Biochemist: An isoleucine on a strand of 5-methylcytosine-specific restriction enzyme A, our target, nestles against the heavy-chain loops of an antibody Fv.

The target sequence is: MLREGETYKRSKLHDEYGGNRQGGIASCRKSDMILLFTGNSGKEHGYEDGWKSNEIFHYTGEGQVGDMEFKRGNKSIRDHLKDGKEIYLFEQSGDGFVKCLGEMEYNCHQIREGIDRNNHKRNIIVFELHKKPTKK

The starting binder is: VH: QVQLVQSGAEVKKPGSSVKVSCKASGYTFTSFSISWVRQAPGQGLEYLGYIQPVINYRNYNDKFKGRVTITADKSTSTAYMELSSLRSEDTAVYYCARTPHRIDDYREVVWGQGTMVTVSS VL: DVVMTQSPLSLPVTLGQPASISCRSSQSRLRRYLHLYLYWFQQRPGQSPRRLIYKGSTRDSGVPDRFSGSGSGTDFTLKISRVEAEDVGVYYCMQPHRDQRTFGQGTKLEIK

Structure prediction before any mutation:
Amino acid sequence: MLREGETYKRSKLHDEYGGNRQGGIASCRKSDMILLFTGNSGKEHGYEDGWKSNEIFHYTGEGQVGDMEFKRGNKSIRDHLKDGKEIYLFEQSGDGFVKCLGEMEYNCHQIREGIDRNNHKRNIIVFELHKKPTKK
Amino acid sequence: QVQLVQSGAEVKKPGSSVKVSCKASGYTFTSFSISWVRQAPGQGLEYLGYIQPVINYRNYNDKFKGRVTITADKSTSTAYMELSSLRSEDTAVYYCARTPHRIDDYREVVWGQGTMVTVSS
Amino acid sequence: DVVMTQSPLSLPVTLGQPASISCRSSQSRLRRYLHLYLYWFQQRPGQSPRRLIYKGSTRDSGVPDRFSGSGSGTDFTLKISRVEAEDVGVYYCMQPHRDQRTFGQGTKLEIK
């Protein structure tokens, strides 16, 4: 069970739950979970991830070249409720460790201008996620 | 001056389709969504769907998902809403509206003038 | 699906008097932040709708300050401090949820 505020070794999260070990969005086939990792990834796309309030977080989608699309991880975030999957958000904590920020829920998305890995202007997807109440 | 101009009124038979156009001007077309809303005579507003032309993303009201198709042509700054398998209860004024990509965006929501679609035998 | 319930559906008001329109969301999962997703629209006779209020209480540009929005939880209110003749029309609350948009039934404001 993932707890808000706890620090985990990222490699051990993937050992237990699965998912892509290198990306920001890890859809876990062995569990009904999506693991989101925030850090510098949004900045690389021209938008900084962050809290807009105590319970509203902006998370930048994935896509290295050209306009971001609702495929793979981006589609997984948008569709997580229909797919019966839970979203957990993590921030970098150094040395391969990540801190759980809590369980999240997709609310909506926005389209912003950003950059791709070749420094070309392109459209990016920014998800508006709502933090779910902490379970005790 | 932001403006949305819709195509003219239409009279249709049951079982046919209608395609309403919404030509936008006075702003960068891809900077906003286009939403579609209808209003049957004497009734309230009913959401149909929207398109984000910038990434060709579409979302439809589940009630109409099998019958509504929303498209956009970026080269002409024009959005389209097509409703198929028309029934008498589809008689309504159909509106397009320029809406922000985000629900908390302060920028103005601008409405088209509306298009009356009458479905009768 | 979210259902938006307005009360009253018909609201006759004397010129210069206050008016109050209630809106309730059936959304049970949105916590103390539901108000950030609440909109009010005005539709004057023979016209297209117009957004009055977004984020529960923020007036759109050009909306007179006699209009105010408030509310918390699932209960929201649009108030007009002093009704003027130009305020005649139908008022709708609306709440987006999961890319869906749901309007209330509308409240028809008339001068009696």

Structural biologist: Every structure and binding effect we discuss is computed, not measured. Numbering is sequential along each chain. Binder residues are marked heavy-chain or light-chain, and the rest are the target's. Each mutant is compared with the template, the best design so far.

Biochemist: Could heavy-chain H to L at position 101, with light-chain P to I at position 96, cost the binder some grip?

Structural biologist: No, the predicted grip tightens, and this becomes the template. The leucine rests on I111 as the histidine does, and adds a backbone-to-backbone hydrogen bond there. Light-chain I96 brushes N107 and C108, which the proline does not steadily reach. Light-chain R98 gains a backbone bond with N107, while light-chain D99 loses its bond to Y106. Neither substitution can take sole credit.

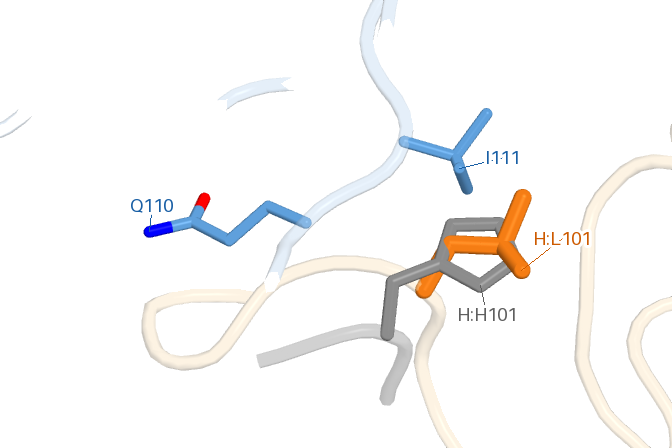
Heavy-chain H to L at position 101 beside Q110 and I111, with the old side chain gray, the new orange and the target blue. Dashes in these pictures mark polar contacts in a single prediction; the discussion ignores those that don't recur across predictions.

Biochemist: Is a mutant with heavy-chain Q to I at position 52, heavy-chain I to L at position 103 and light-chain H to F at position 97 a stronger binder?

Structural biologist: Yes, it is predicted to be stronger, and all three carry forward. Heavy-chain I52 keeps touching I111 but gives up glutamine's hydrogen bond to H109, which heavy-chain Y50 now supplies. Heavy-chain L103 turns glancing contact with Q110 and E128 into packing, plus a backbone hydrogen bond to Q110, suggesting a better fit. Light-chain position 97 still only grazes E105 and N107.

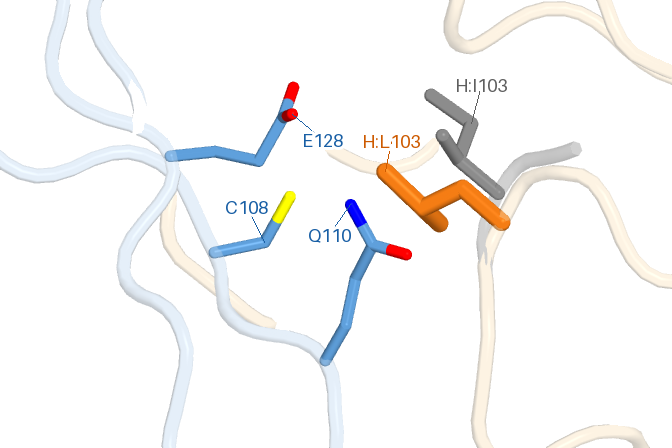
Heavy-chain I to L at position 103, with target C108, Q110 and E128.

Biochemist: Would you rate light-chain Y to L at position 33 positive, negative or null for affinity?

Structural biologist: Null, by the prediction, so the template stays. Tyrosine lies against S53, E55 and I56, and leucine against I56 and H130. Nonpolar contact around I56 may be enough here.

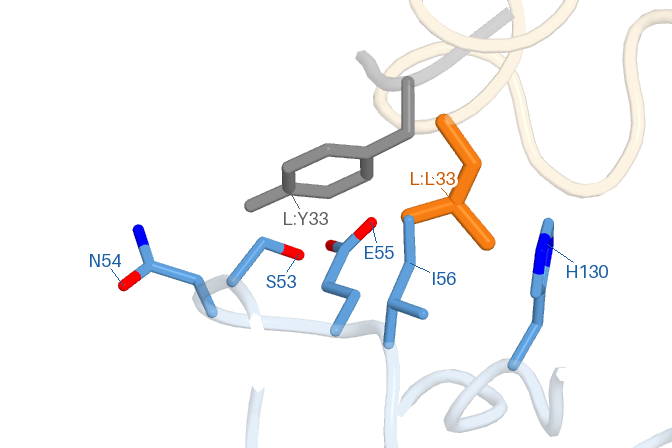
Light-chain Y to L at position 33, with target S53, E55, I56 and H130.

Biochemist: Will the target be bound less tightly after light-chain Y to Q at position 33 and I to S at position 96?

Structural biologist: Yes, far less tightly in the model. Glutamine keeps E55 and I56 but loses S53, and serine no longer brushes N107 and C108. Heavy-chain Y50 also loses its bond to H109. Reduced nonpolar surface at either position could be responsible.

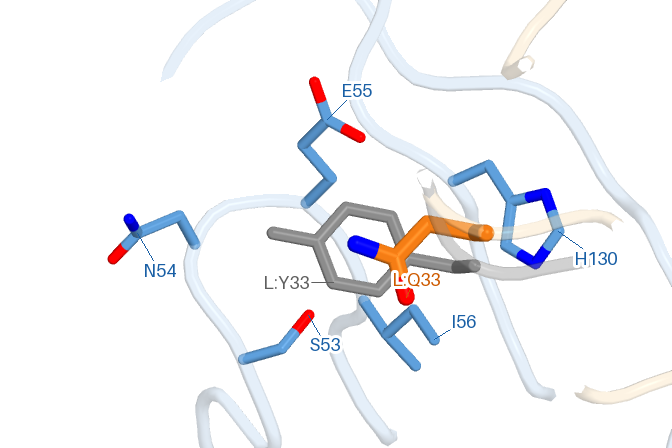
Light-chain Y to Q at position 33, with target S53, E55 and I56.

Biochemist: Quick question: do heavy-chain R to K at position 102, light-chain Y to R at position 33 and light-chain Y to I at position 37 improve binding?

Structural biologist: No, predicted binding is far worse. The mutant cannot be placed reliably on the target, so its contacts are unknown. Isoleucine cannot reproduce the hydrogen bonds from light-chain Y37 to E128 and H130, which is one possible cause.

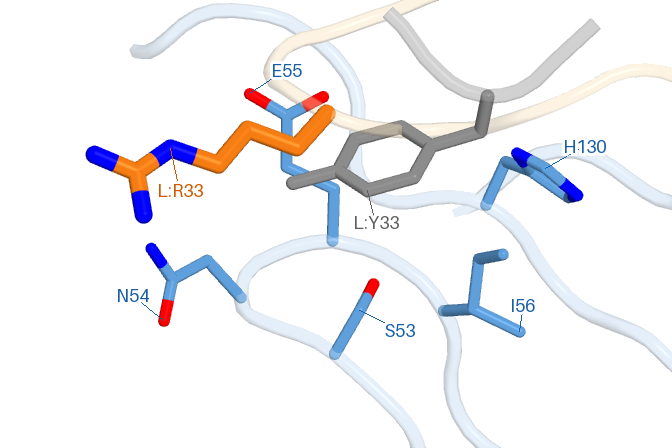
Light-chain Y to R at position 33, laid onto the template's pose beside target S53, E55 and I56.

Biochemist: Could heavy-chain R to W at position 102, with light-chain F to H at position 97, loosen the grip?

Structural biologist: Yes, the modelled grip loosens. Tryptophan removes a positive charge near R112 and lies against both R112 and Q110, while histidine just skims N107. Those contacts do not explain the loss, though heavy-chain L103 slips off E128 and light-chain L30 off N107.

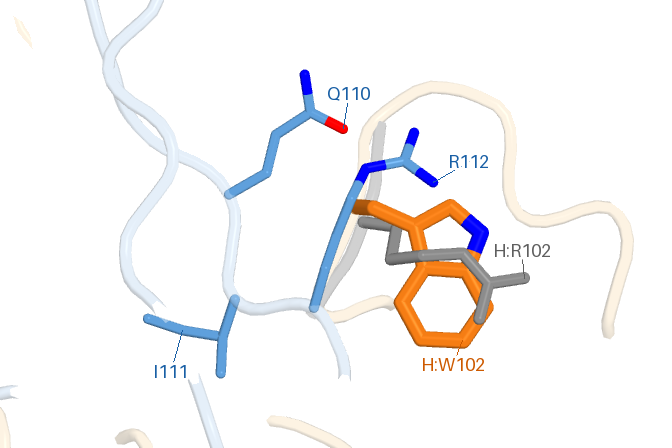
Heavy-chain R to W at position 102, with target Q110, I111 and R112.

Biochemist: Is the binder stronger with heavy-chain Y to F at position 50, heavy-chain V to K at position 54 and light-chain Y to N at position 33?

Structural biologist: No, it is computed to be much weaker. Phenylalanine lacks the hydroxyl that bonds to H109. Lysine keeps valine's contact with N123 and adds a salt bridge to D67, and asparagine replaces packing on S53 and E55 with hydrogen bonds. Such polar contacts may not repay the cost of shedding water, but no single cause is isolated.

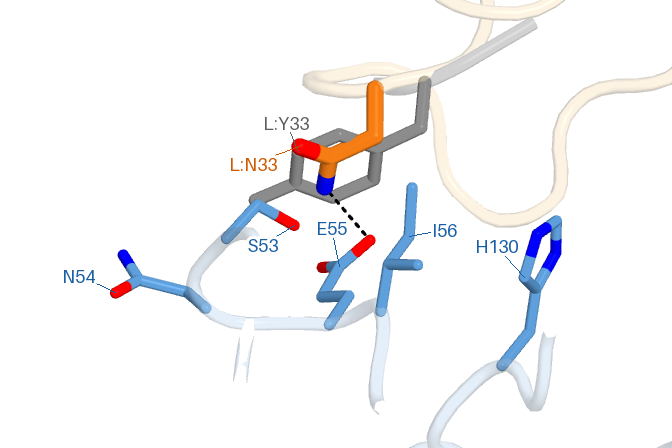
Light-chain Y to N at position 33, with target S53, E55 and I56.

Biochemist: How do you rate heavy-chain Y to D at position 50, heavy-chain D to S at position 104 and light-chain R to K at position 98 for affinity?

Structural biologist: Strongly negative, the prediction says. The heavy-chain substitutions remove the hydrogen bond to H109 and the salt bridge to R112, respectively. Lysine retains L81 and the E105 salt bridge, but loses the backbone-to-backbone pairing with N107. Any of these losses could matter.

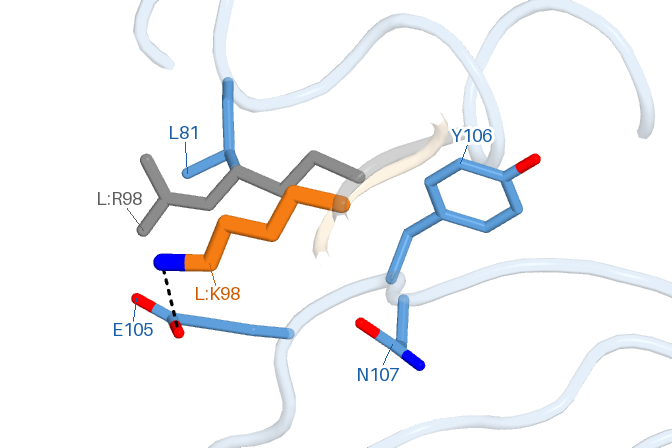
Light-chain R to K at position 98, with target L81, E105 and N107.

Biochemist: Will the target be held less tightly after light-chain Y to K at position 37?

Structural biologist: Yes, the expected hold is far weaker. Tyrosine sits against C108 and H130 and hydrogen-bonds to E128 and H130, whereas lysine offers only a salt bridge to E128. A matching charge apparently cannot replace the ring and its hydroxyl.

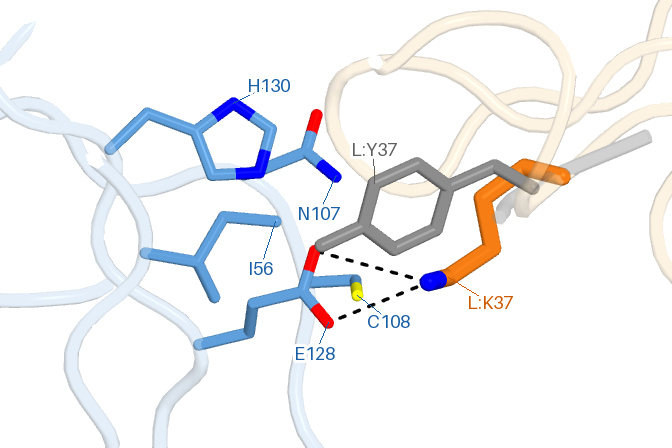
Light-chain Y to K at position 37, with target C108, E128 and H130.

Biochemist: Does heavy-chain L to V at position 103 make it bind better?

Structural biologist: No, it is predicted to bind much worse. Valine only grazes C108 and E128, losing leucine's packing and backbone bond at Q110. Heavy-chain D104 also loses its salt bridge to R112. A shorter side chain that branches near the backbone seems to fit poorly, as the original isoleucine's glancing contacts also suggest.

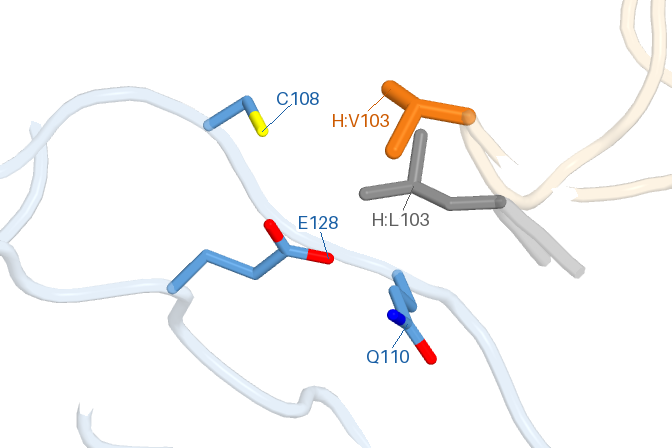
Heavy-chain L to V at position 103, with target C108, Q110 and E128.

Biochemist: Could heavy-chain L to F at position 101 cost some grip?

Structural biologist: Yes, the computed grip loosens. Phenylalanine keeps the packing and backbone bond with I111, but heavy-chain I55 loses I111, and heavy-chain L103 loses its Q110 bond and E128 contact. The larger ring may displace its neighbours.

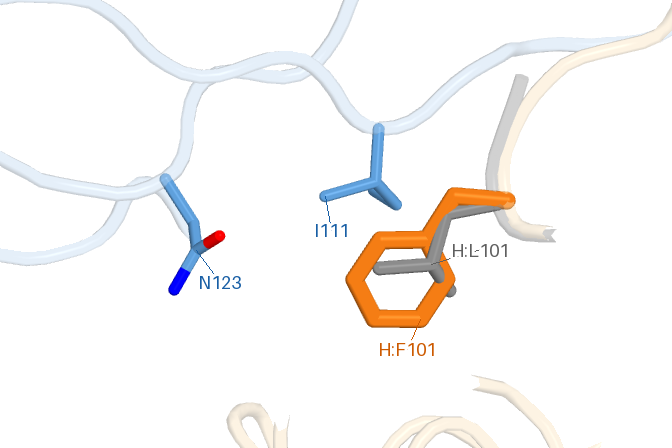
Heavy-chain L to F at position 101, with target I111 and N123.

Biochemist: Is a mutant with heavy-chain L to P at position 103, light-chain L to D at position 36 and light-chain D to N at position 99 stronger than the template?

Structural biologist: No, far weaker in the model. Proline still touches Q110 and E128, but the backbone bond to Q110 goes, perhaps because proline has no amide hydrogen. The new aspartate presses a charge against nonpolar I56, which leucine only brushes. Asparagine adds a hydrogen bond to Y106, while light-chain Y37 loses its bond to H130. These effects cannot be separated.

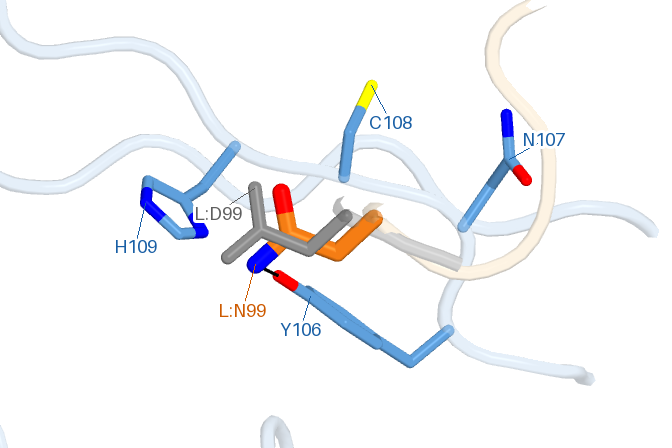
Light-chain D to N at position 99, with target Y106 and N107.

Biochemist: Is light-chain L to E at position 30 positive, negative or null for affinity?

Structural biologist: Positive, as predicted, and it joins the template. Leucine lies against N107 and H130, whereas glutamate just skims E55 and P133. The gain may come from the loop rearranging: light-chain R31 takes over the E105 salt bridge from light-chain R29, light-chain R32 gains a backbone bond to E55, and light-chain Y37 reaches I56.

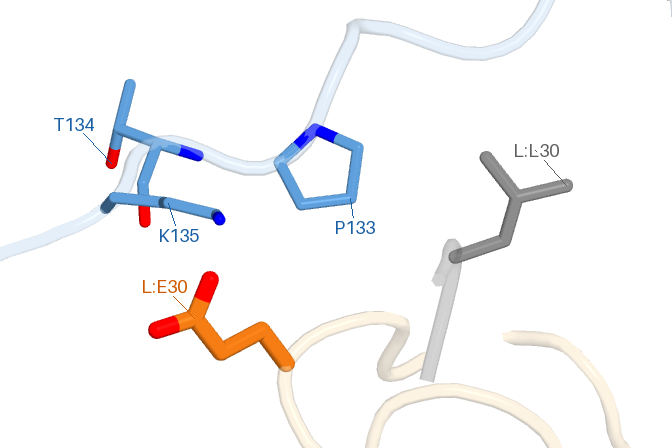
Light-chain L to E at position 30 beside target P133, T134 and K135, with the old binder laid onto the new pose.

Biochemist: Will binding be less tight after heavy-chain P to I at position 53, R to T at position 58 and Y to P at position 106?

Structural biologist: No, it is predicted to be about equally tight, so the template stands. None of these positions steadily touches the target before or after.

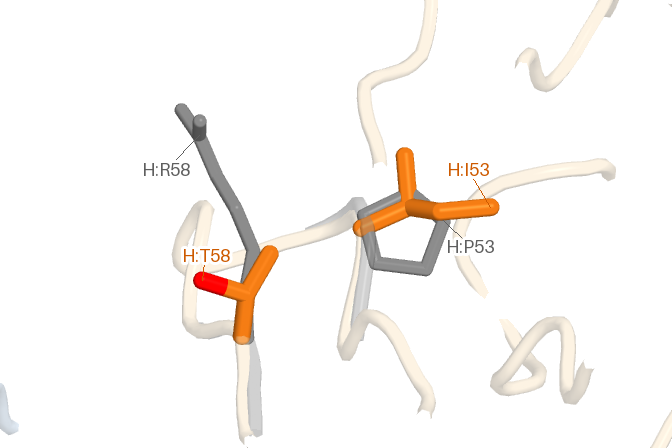
Heavy-chain P to I at position 53 and R to T at position 58, with no target residue close enough to draw.

Biochemist: Does heavy-chain P to I at position 53 alone improve binding?

Structural biologist: No, modelled binding stays about the same, and the substitution is not kept. Neither side chain makes lasting target contact. Light-chain R32 loses a salt bridge to E55 without evident cost.

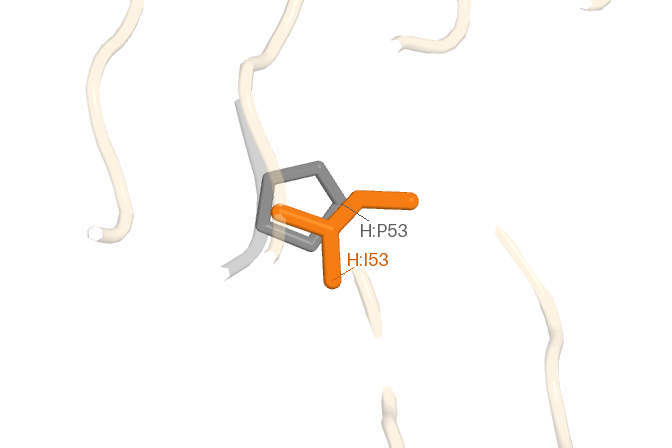
Heavy-chain P to I at position 53, with no target residue close enough to draw.

Biochemist: Which design comes out best overall?

Structural biologist: The one carrying heavy-chain I52, L101 and L103 with light-chain E30, I96 and F97. It is predicted to bind far better than the start, with a confidently modelled interface.

Its sequence is: VH: QVQLVQSGAEVKKPGSSVKVSCKASGYTFTSFSISWVRQAPGQGLEYLGYIIPVINYRNYNDKFKGRVTITADKSTSTAYMELSSLRSEDTAVYYCARTPLRLDDYREVVWGQGTMVTVSS VL: DVVMTQSPLSLPVTLGQPASISCRSSQSRERRYLHLYLYWFQQRPGQSPRRLIYKGSTRDSGVPDRFSGSGSGTDFTLKISRVEAEDVGVYYCMQIFRDQRTFGQGTKLEIK

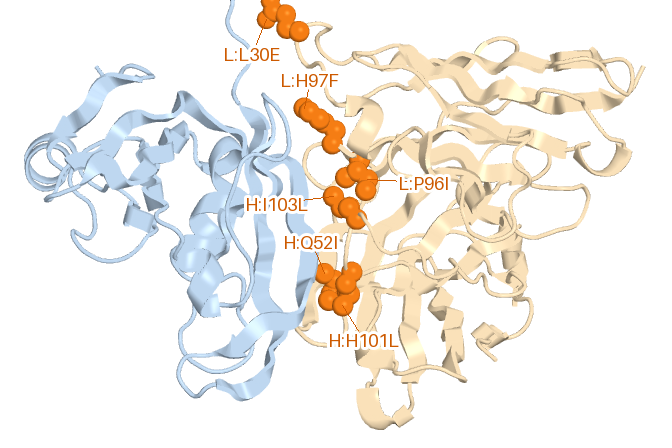
The final complex, with the target pale blue, the binder pale orange and side chains that differ from the start as orange spheres.

Biochemist: So what does this target want from a binder?

Structural biologist: The predictions favor nonpolar side chains around I111, from heavy-chain I52, I55 and L101, and backbone hydrogen bonds along the strand from N107 to I111, from heavy-chain L101 and L103 and light-chain R98 and D99. They favor tyrosine at light-chain position 37 for E128 and H130, and accept tyrosine or leucine at light-chain position 33 against I56. Glutamate beats leucine at light-chain position 30, with nearby arginines meeting E55 and E105. Heavy-chain Y50 and D104 look worth keeping for H109 and R112, though they change only alongside other positions.

They disfavor phenylalanine at heavy-chain position 101, valine at heavy-chain position 103 and lysine at light-chain position 37. More tentatively, they argue against trading nonpolar packing for extra polar contacts at light-chain position 33.